Biochemist: The target is the molybdopterin synthase catalytic subunit from a Verrucomicrobiota bacterium: MNPDELLITDQPIAGAEAAPWPAGGASGAVVVFWGVVRDLEAGAKIAALDYTAFRPMAEHQFRKILAEARERWPLQRVRVVHRLGVVAVGEASLLVRVESAHRAEAFAAAQFVINELKQRLPIWKEAVM

The starting binder is a nanobody, numbered sequentially along its chain: QVQLVETGGGLVQAGGSLRLSCAASGSTSSIRFLGWFRQAPGKEREFVATIRLSDDETYYADSVKGRFTISRDNGKNMVYLQMHSLKPEDTAIYYCAALVAGELDDDGLDIYWGQGTQVTVSS

Co-folded model of the target and the binder:
Amino acid sequence: MNPDELLITDQPIAGAEAAPWPAGGASGAVVVFWGVVRDLEAGAKIAALDYTAFRPMAEHQFRKILAEARERWPLQRVRVVHRLGVVAVGEASLLVRVESAHRAEAFAAAQFVINELKQRLPIWKEAVM
Amino acid sequence: QVQLVETGGGLVQAGGSLRLSCAASGSTSSIRFLGWFRQAPGKEREFVATIRLSDDETYYADSVKGRFTISRDNGKNMVYLQMHSLKPEDTAIYYCAALVAGELDDDGLDIYWGQGTQVTVSS
Repeated sequence: MNPDELLITDQPIAGAEAAPWPAGGASGAVVVFWGVVRDLEAGAKIAALDYTAFRPMAEHQFRKILAEARERWPLQRVRVVHRLGVVAVGEASLLVRVESAHRAEAFAAAQFVINELKQRLPIWKEAVM
Repeated sequence: QVQLVETGGGLVQAGGSLRLSCAASGSTSSIRFLGWFRQAPGKEREFVATIRLSDDETYYADSVKGRFTISRDNGKNMVYLQMHSLKPEDTAIYYCAALVAGELDDDGLDIYWGQGTQVTVSS
């Protein structure tokens, strides 16, 4: 597995993770998704979300999700960065970057990966008031 | 939304065995993982074991591998922790936990905690 495909970090997600453009001519589309902490969780105002993960199981489940995505779509690269710890309102907890030759598979694969991450990875949050 | 009730804790001699049980109720169709954490006096709560409900994939903390087994009843929302070869360092409050999907808003699953059950291993 390419270790660049999932990063779980205690550090803020750098804006540079969304860039640069793909090199080498094979990728014609890049879709970037940022998951950002909002000020409302389950109907209550919050200051932050505190994220925790089982990293080995999260990495294992991500490899399965990635394999499923690559069976469906020809993808050049998939990059996921998830931040752990206290993530304040307005800060990013998640970055998903998908590269493919054409836009249709980039959008479809990004949606699939994001939805599966939210359902299958053992990453959980608790509100900070 | 999800309630968790642990049973099976108690006092046991080193080398002994215990089986913890956890019953989940409420909005259980959205549970993705069930598991066990523990907290020893003066320490942070730590992961013990988890089972993913969709495929029964299990994971264990290194400190319990080979001694503890997590399992569940098919068709029920019961999870078990079978503990063997218990050591005094296993003394802790054991918490059942559920990771739940289906809530709106941000990334990550929601966590629900049981009340905890005390396990004391005497030397």

Where does it sit?

Structural biologist: Its CDR3 runs along the target strand carrying Ile123, Trp124 and Lys125. CDR2 faces a target helix bearing Met57, Gln61 and Lys64, while framework residues cover target Phe54. All structures and outcomes here are computed, with no affinity measured.

Biochemist: With the starting nanobody as the baseline, what does R52Y+I111L do?

Structural biologist: Arg52 in CDR2 hydrogen-bonds to target Gln61 but lies near the positive Arg120; Ile111 in CDR3 contacts target Trp124 and Glu126. The variant underperforms in silico. Tyr52 keeps packing but loses the hydrogen bond, and Leu111 loses Glu126. Either loss could matter.

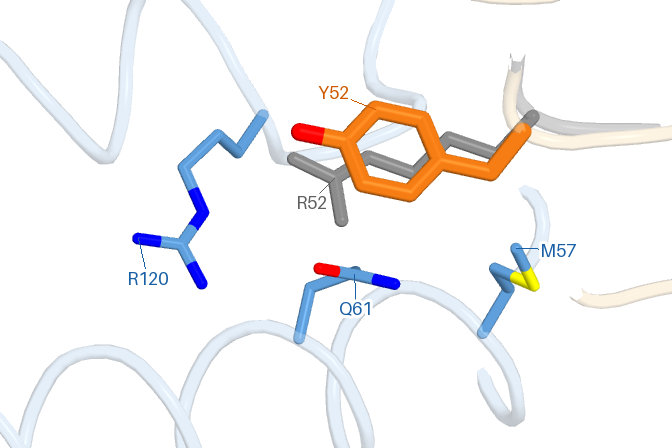
R52Y beside target Met57, Gln61 and Arg120, with the old side chain gray, the new one orange and target residues blue. In every panel, a dashed line is a polar contact in that particular model; some don't hold up in repeat predictions, and the text doesn't count them.

Biochemist: What about L109M?

Structural biologist: Leu109 in CDR3 rests on target Trp124 and pairs its backbone with Ile123 and Lys125. Methionine outperforms it in silico and enters the baseline. It keeps those contacts and adds target Gln119 and Arg120, so its flexible reach probably helps in this setting.

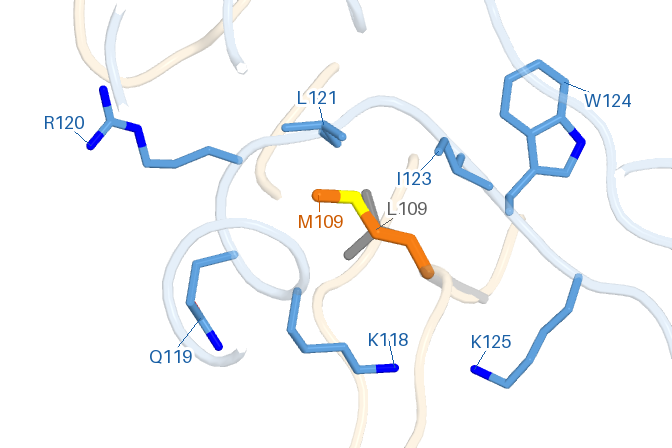
L109M with target Gln119, Arg120 and Trp124.

Biochemist: And L99M+D110S, both in CDR3?

Structural biologist: Leu99 lies against target Pro122 and Trp124. Asp110 forms a salt bridge with target Lys125, though it sits near Glu41. In silico, this pair underperforms. Met99 keeps both partners while Ser110 makes little contact, which suggests the lost salt bridge matters.

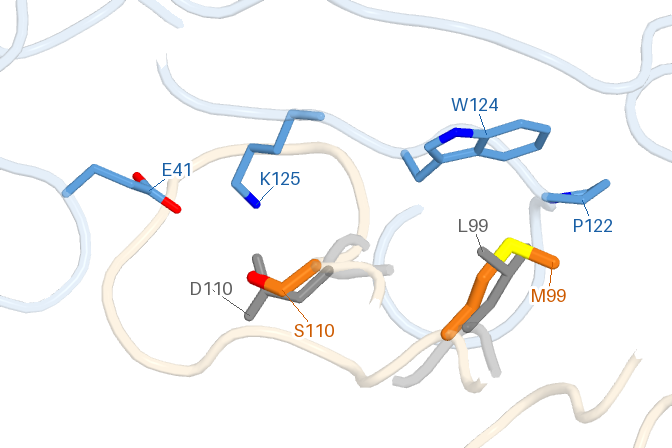
L99M+D110S with target Glu41, Pro122, Trp124 and Lys125.

Biochemist: How does R32L+D55N+M109G fare?

Structural biologist: Arg32 in CDR1 hydrogen-bonds to target Gln119, Asp55 in CDR2 pairs with target Lys64, and Met109 covers Gln119, Arg120 and Trp124. The variant underperforms badly in silico. Leu32 only packs, Asn55 finds no lasting partner, and Gly109 keeps just the backbone bonds. The losses may add up.

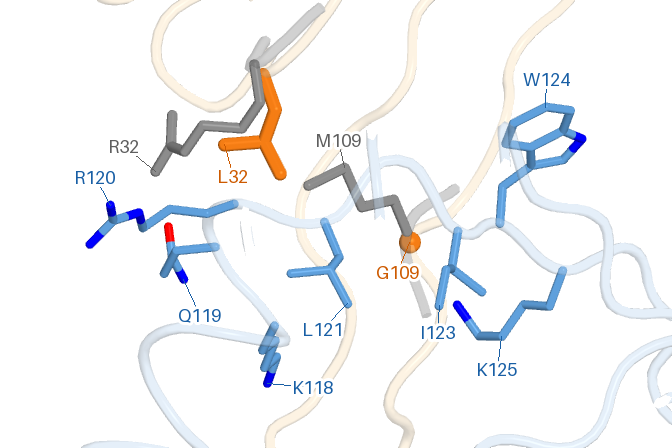
M109G and R32L with target Gln119, Arg120 and Trp124.

Biochemist: What happens in CDR2 with T50N+Y59L?

Structural biologist: Thr50 grazes target Met57, and Tyr59 leans on target Phe54 and Pro56. The result underperforms by a wide margin in silico. Asn50 stays peripheral, while Leu59 trades Phe54 for Met57, perhaps a poor substitute for contact between aromatic rings.

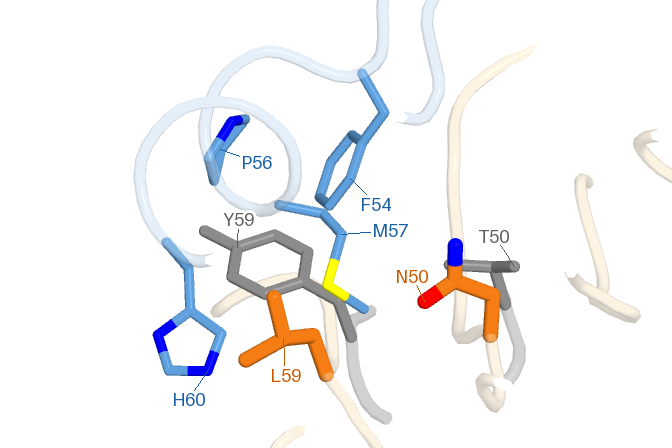
Y59L and T50N with target Phe54, Pro56 and Met57.

Biochemist: And F33L+L99N?

Structural biologist: Phe33 in CDR1 nestles against target Met57, Leu121 and Pro122, while Leu99 covers Pro122 and Trp124. This variant heavily underperforms in silico. No reliable placement emerges, so its contacts cannot be read. Shrinking one hydrophobic residue and making another polar plausibly undermines their shared patch.

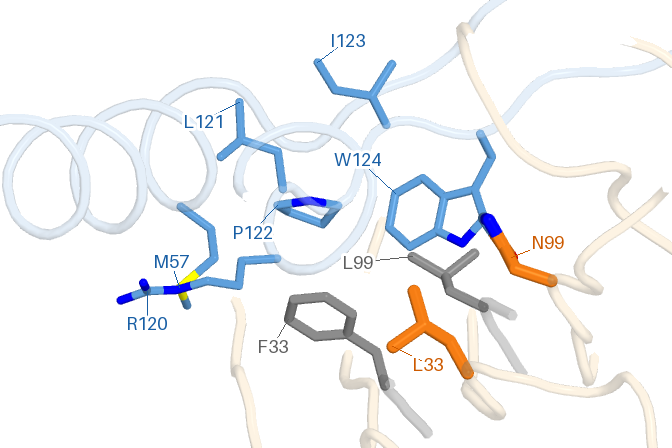
F33L+L99N with target Met57, Leu121, Pro122 and Trp124.

Biochemist: What of Y59F+L104V+I111L?

Structural biologist: Tyr59 contacts target Phe54 and Pro56, Leu104 in CDR3 brushes target Lys118, and Ile111 meets Trp124 and Glu126. In silico, the combination underperforms sharply. Phe59 keeps its neighbours and Val104 stays marginal. Leu111 and the binder's Trp113 both lose target Glu126, and Met109 leaves Trp124, hinting at poorer seating along the strand.

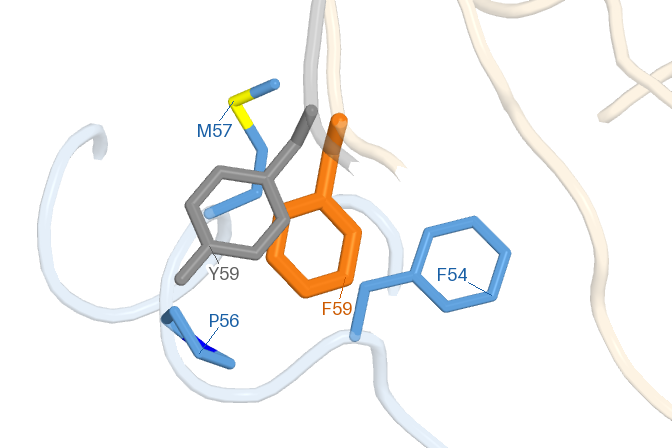
Y59F with target Phe54, Pro56 and Met57.

Biochemist: How about L99P+L104F+I111G?

Structural biologist: Leu99 and Ile111 both touch target Trp124, and Leu104 skims Lys118. The variant underperforms greatly in silico. Pro99 still packs and Phe104 finds target Ile114, but Gly111 makes almost no contact. The nanobody shifts, and its Asp107 loses target Ser93 and Leu94. Proline and glycine may reshape the base of CDR3.

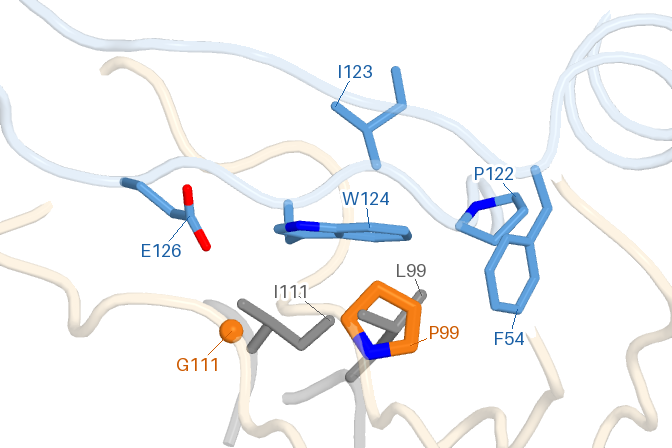
L99P and I111G with target Phe54, Pro122, Trp124 and Glu126.

Biochemist: What comes of R52L+A101V+L104G?

Structural biologist: Arg52 bonds to target Gln61, close to the positive Lys64 and Arg120. In CDR3, Ala101 touches target Gln119 and Leu104 hardly reaches Lys118. This variant outperforms in silico and becomes the baseline. Leu52 packs against Gln61 without repulsion, Val101 adds Lys118, and Gly104 remains marginal. Charge relief and extra packing may both contribute, though neither is isolated.

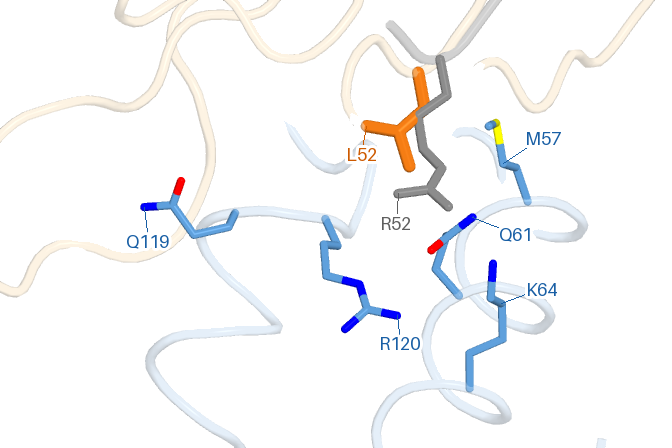
R52L with target Gln61, Lys64 and Arg120.

Biochemist: And L99I+D110S?

Structural biologist: Leu99 still covers target Pro122 and Trp124, and Asp110 pairs with Lys125. The variant underperforms the new baseline in silico. Ile99 swaps Pro122 for target Phe54, and Ser110 again gives up the salt bridge, a likely cost, although position 99 changes both times.

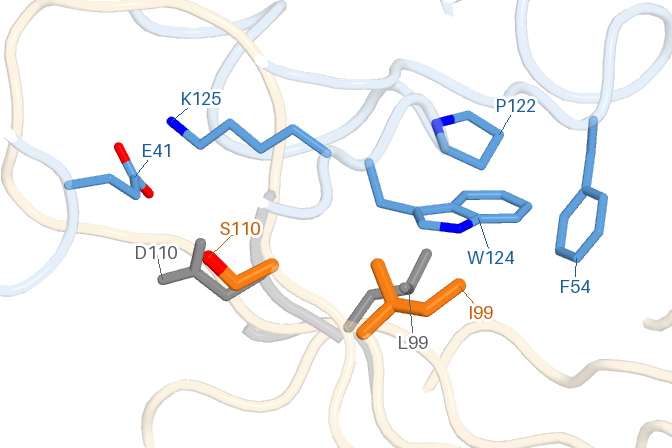
L99I+D110S with target Phe54, Pro122, Trp124 and Lys125.

Biochemist: What does D55R+L99N give?

Structural biologist: Asp55 complements target Lys64, and Leu99 sits on Pro122 and Trp124. In silico, the pair underperforms severely. Arg55 gains a salt bridge to target Glu68 but approaches the positive Lys64 and Arg120, while Asn99 scarcely meets Trp124. Repulsion and lost packing probably outweigh the new bridge.

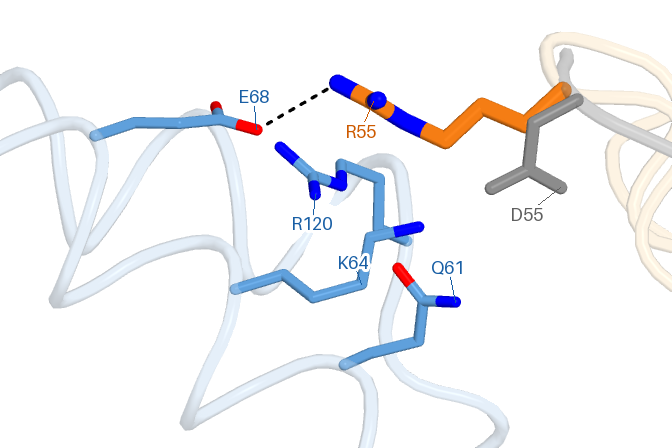
D55R with target Lys64, Glu68 and Arg120.

Biochemist: And L52Y alone?

Structural biologist: Leu52 rests against target Gln61. Tyrosine roughly matches it in silico, so leucine stays. Tyr52 also packs against Gln61, suggesting that either neutral side chain fits. That casts suspicion on I111L in the first variant, although the background differs.

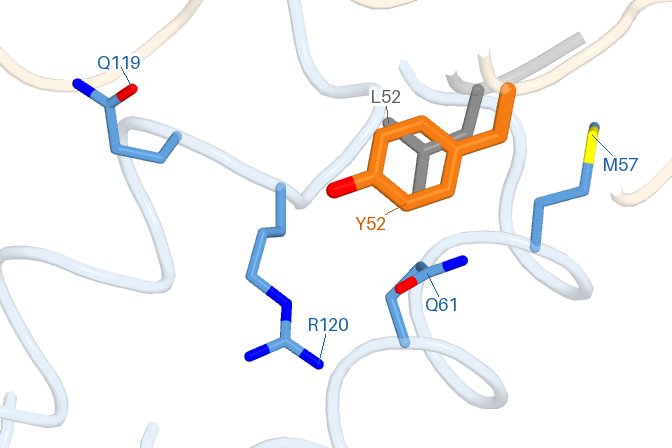
L52Y with target Met57, Gln61 and Arg120.

Biochemist: What about D107E+G108W in CDR3?

Structural biologist: Asp107 hydrogen-bonds to target Tyr51, His82 and Ser93, and the Gly108 backbone bonds to target Lys125. The variant underperforms in silico. Trp108 packs widely, including on Tyr51, His82 and Leu94, but Glu107 loses its predecessor's network. The bulky ring seems to take over that site without replacing its polar fit.

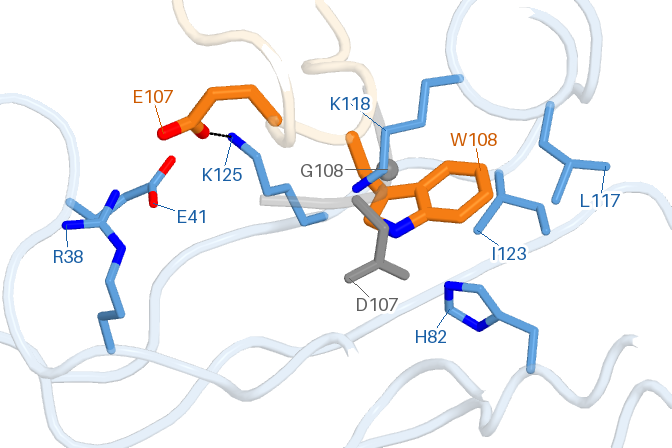
G108W and D107E with target His82, Leu117, Lys118 and Lys125.

Biochemist: How does D106T+M109L compare?

Structural biologist: Asp106 in CDR3 forms a salt bridge with target Arg38 but lies near the negative Glu41. Met109 contacts target Gln119 and Trp124. The pair outperforms in silico and is carried forward. Thr106 hydrogen-bonds to Glu41 and packs against Lys125, while Leu109 keeps Trp124 and the backbone pairing. Turning repulsion into a hydrogen bond is a plausible explanation, though the mutations come together.

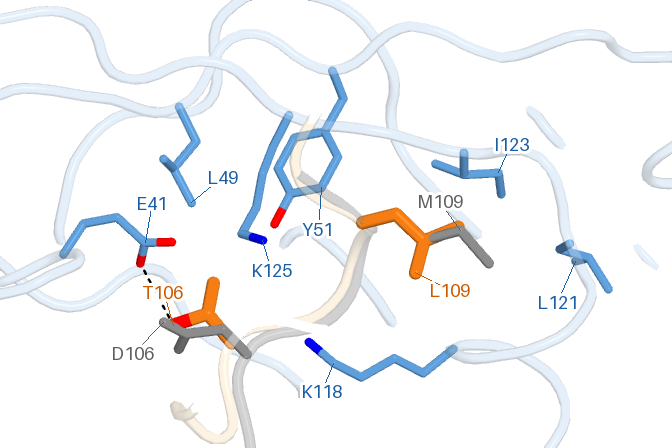
M109L and D106T with target Glu41, Lys118, Ile123 and Lys125.

Biochemist: And L109S?

Structural biologist: Leu109 lies on target Trp124, its backbone bonded to Ile123 and Lys125. Serine underperforms in silico. It retains those partners, but the binder's Asp107 packs less against target His82 and Gly108 loses its bond to Lys118. A larger hydrophobic side chain probably seats the loop better.

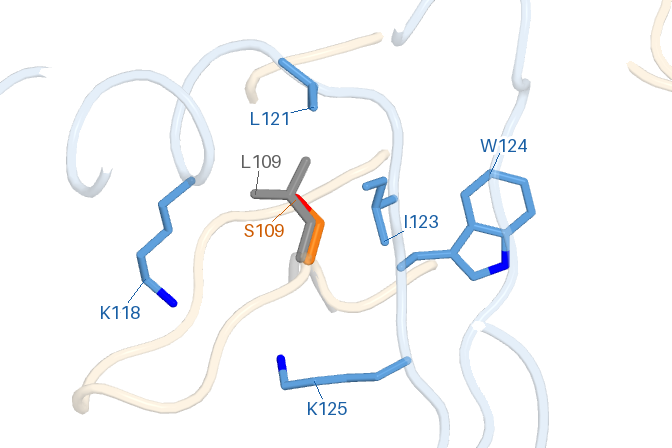
L109S with target Ile123, Trp124 and Lys125.

Biochemist: What happens with F33H+G104L+T106D?

Structural biologist: Phe33 contacts target Met57, Arg120, Leu121 and Pro122; Gly104 is peripheral; Thr106 bonds to target Glu41. In silico, this set underperforms. His33 bonds to the Arg120 backbone but packs only against Pro122, Leu104 just grazes target Arg38, and Asp106 trades Glu41 for Arg38. Reduced hydrophobic cover may be part of the cost.

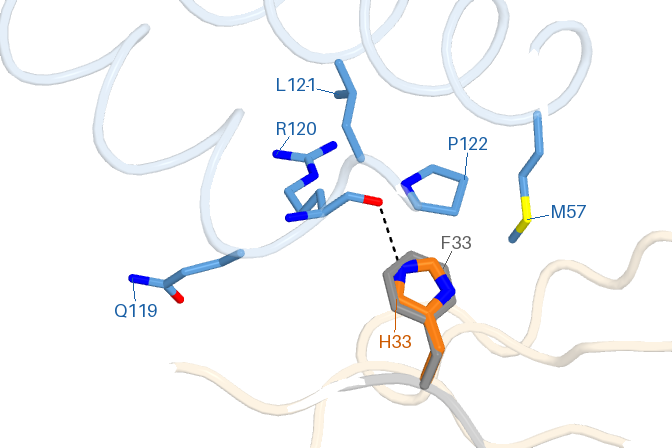
F33H with target Met57, Arg120, Leu121 and Pro122.

Biochemist: And G108P+L109I?

Structural biologist: The Gly108 backbone bonds to target Lys118 and Lys125, and that of Leu109 to Ile123 and Lys125. The variant underperforms drastically in silico. Pro108 only packs against Lys118, and Ile109 loses the Ile123 bond. Proline is rigid and lacks an amide hydrogen, so it likely disrupts the strand pairing.

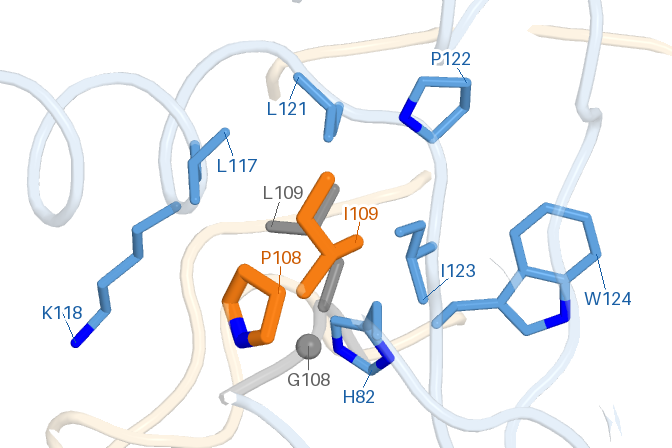
L109I and G108P with target Lys118, Ile123 and Trp124.

Biochemist: Which design is best overall?

Structural biologist: The one carrying R52L+A101V+L104G+D106T, with Leu109 restored. It far outperforms the start in silico, with a confidently predicted interface: QVQLVETGGGLVQAGGSLRLSCAASGSTSSIRFLGWFRQAPGKEREFVATILLSDDETYYADSVKGRFTISRDNGKNMVYLQMHSLKPEDTAIYYCAALVVGEGDTDGLDIYWGQGTQVTVSS

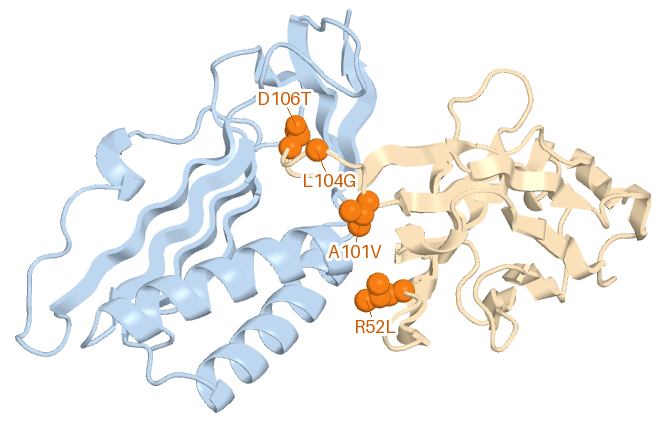
The whole final complex, with the target pale blue, the binder pale orange and side chains that differ from the start as orange spheres.

Biochemist: So what does this target want from a binder?

Structural biologist: The predictions favor a CDR3 that pairs its backbone with target Ile123 and Lys125, using glycine at binder position 108 and leucine or methionine at 109. They also favor hydrophobic cover: binder Phe33, Leu99 and Ile111 over the target's Pro122 and Trp124 patch, and Phe37, Phe47 and Tyr59 around target Phe54.

Around that core, the favored binder has Asp55 facing target Lys64, Asp110 facing Lys125, Asp107 at Tyr51 and His82, and Arg32 at Gln119. Neutral residues appear to suit position 52, beside target Arg120, and position 106, beside Glu41.

The predictions disfavor serine at 109 and, with less certainty because the mutations come in groups, proline or tryptophan at 108, smaller or polar residues in the hydrophobic core, and positive charge facing target Lys64 and Arg120.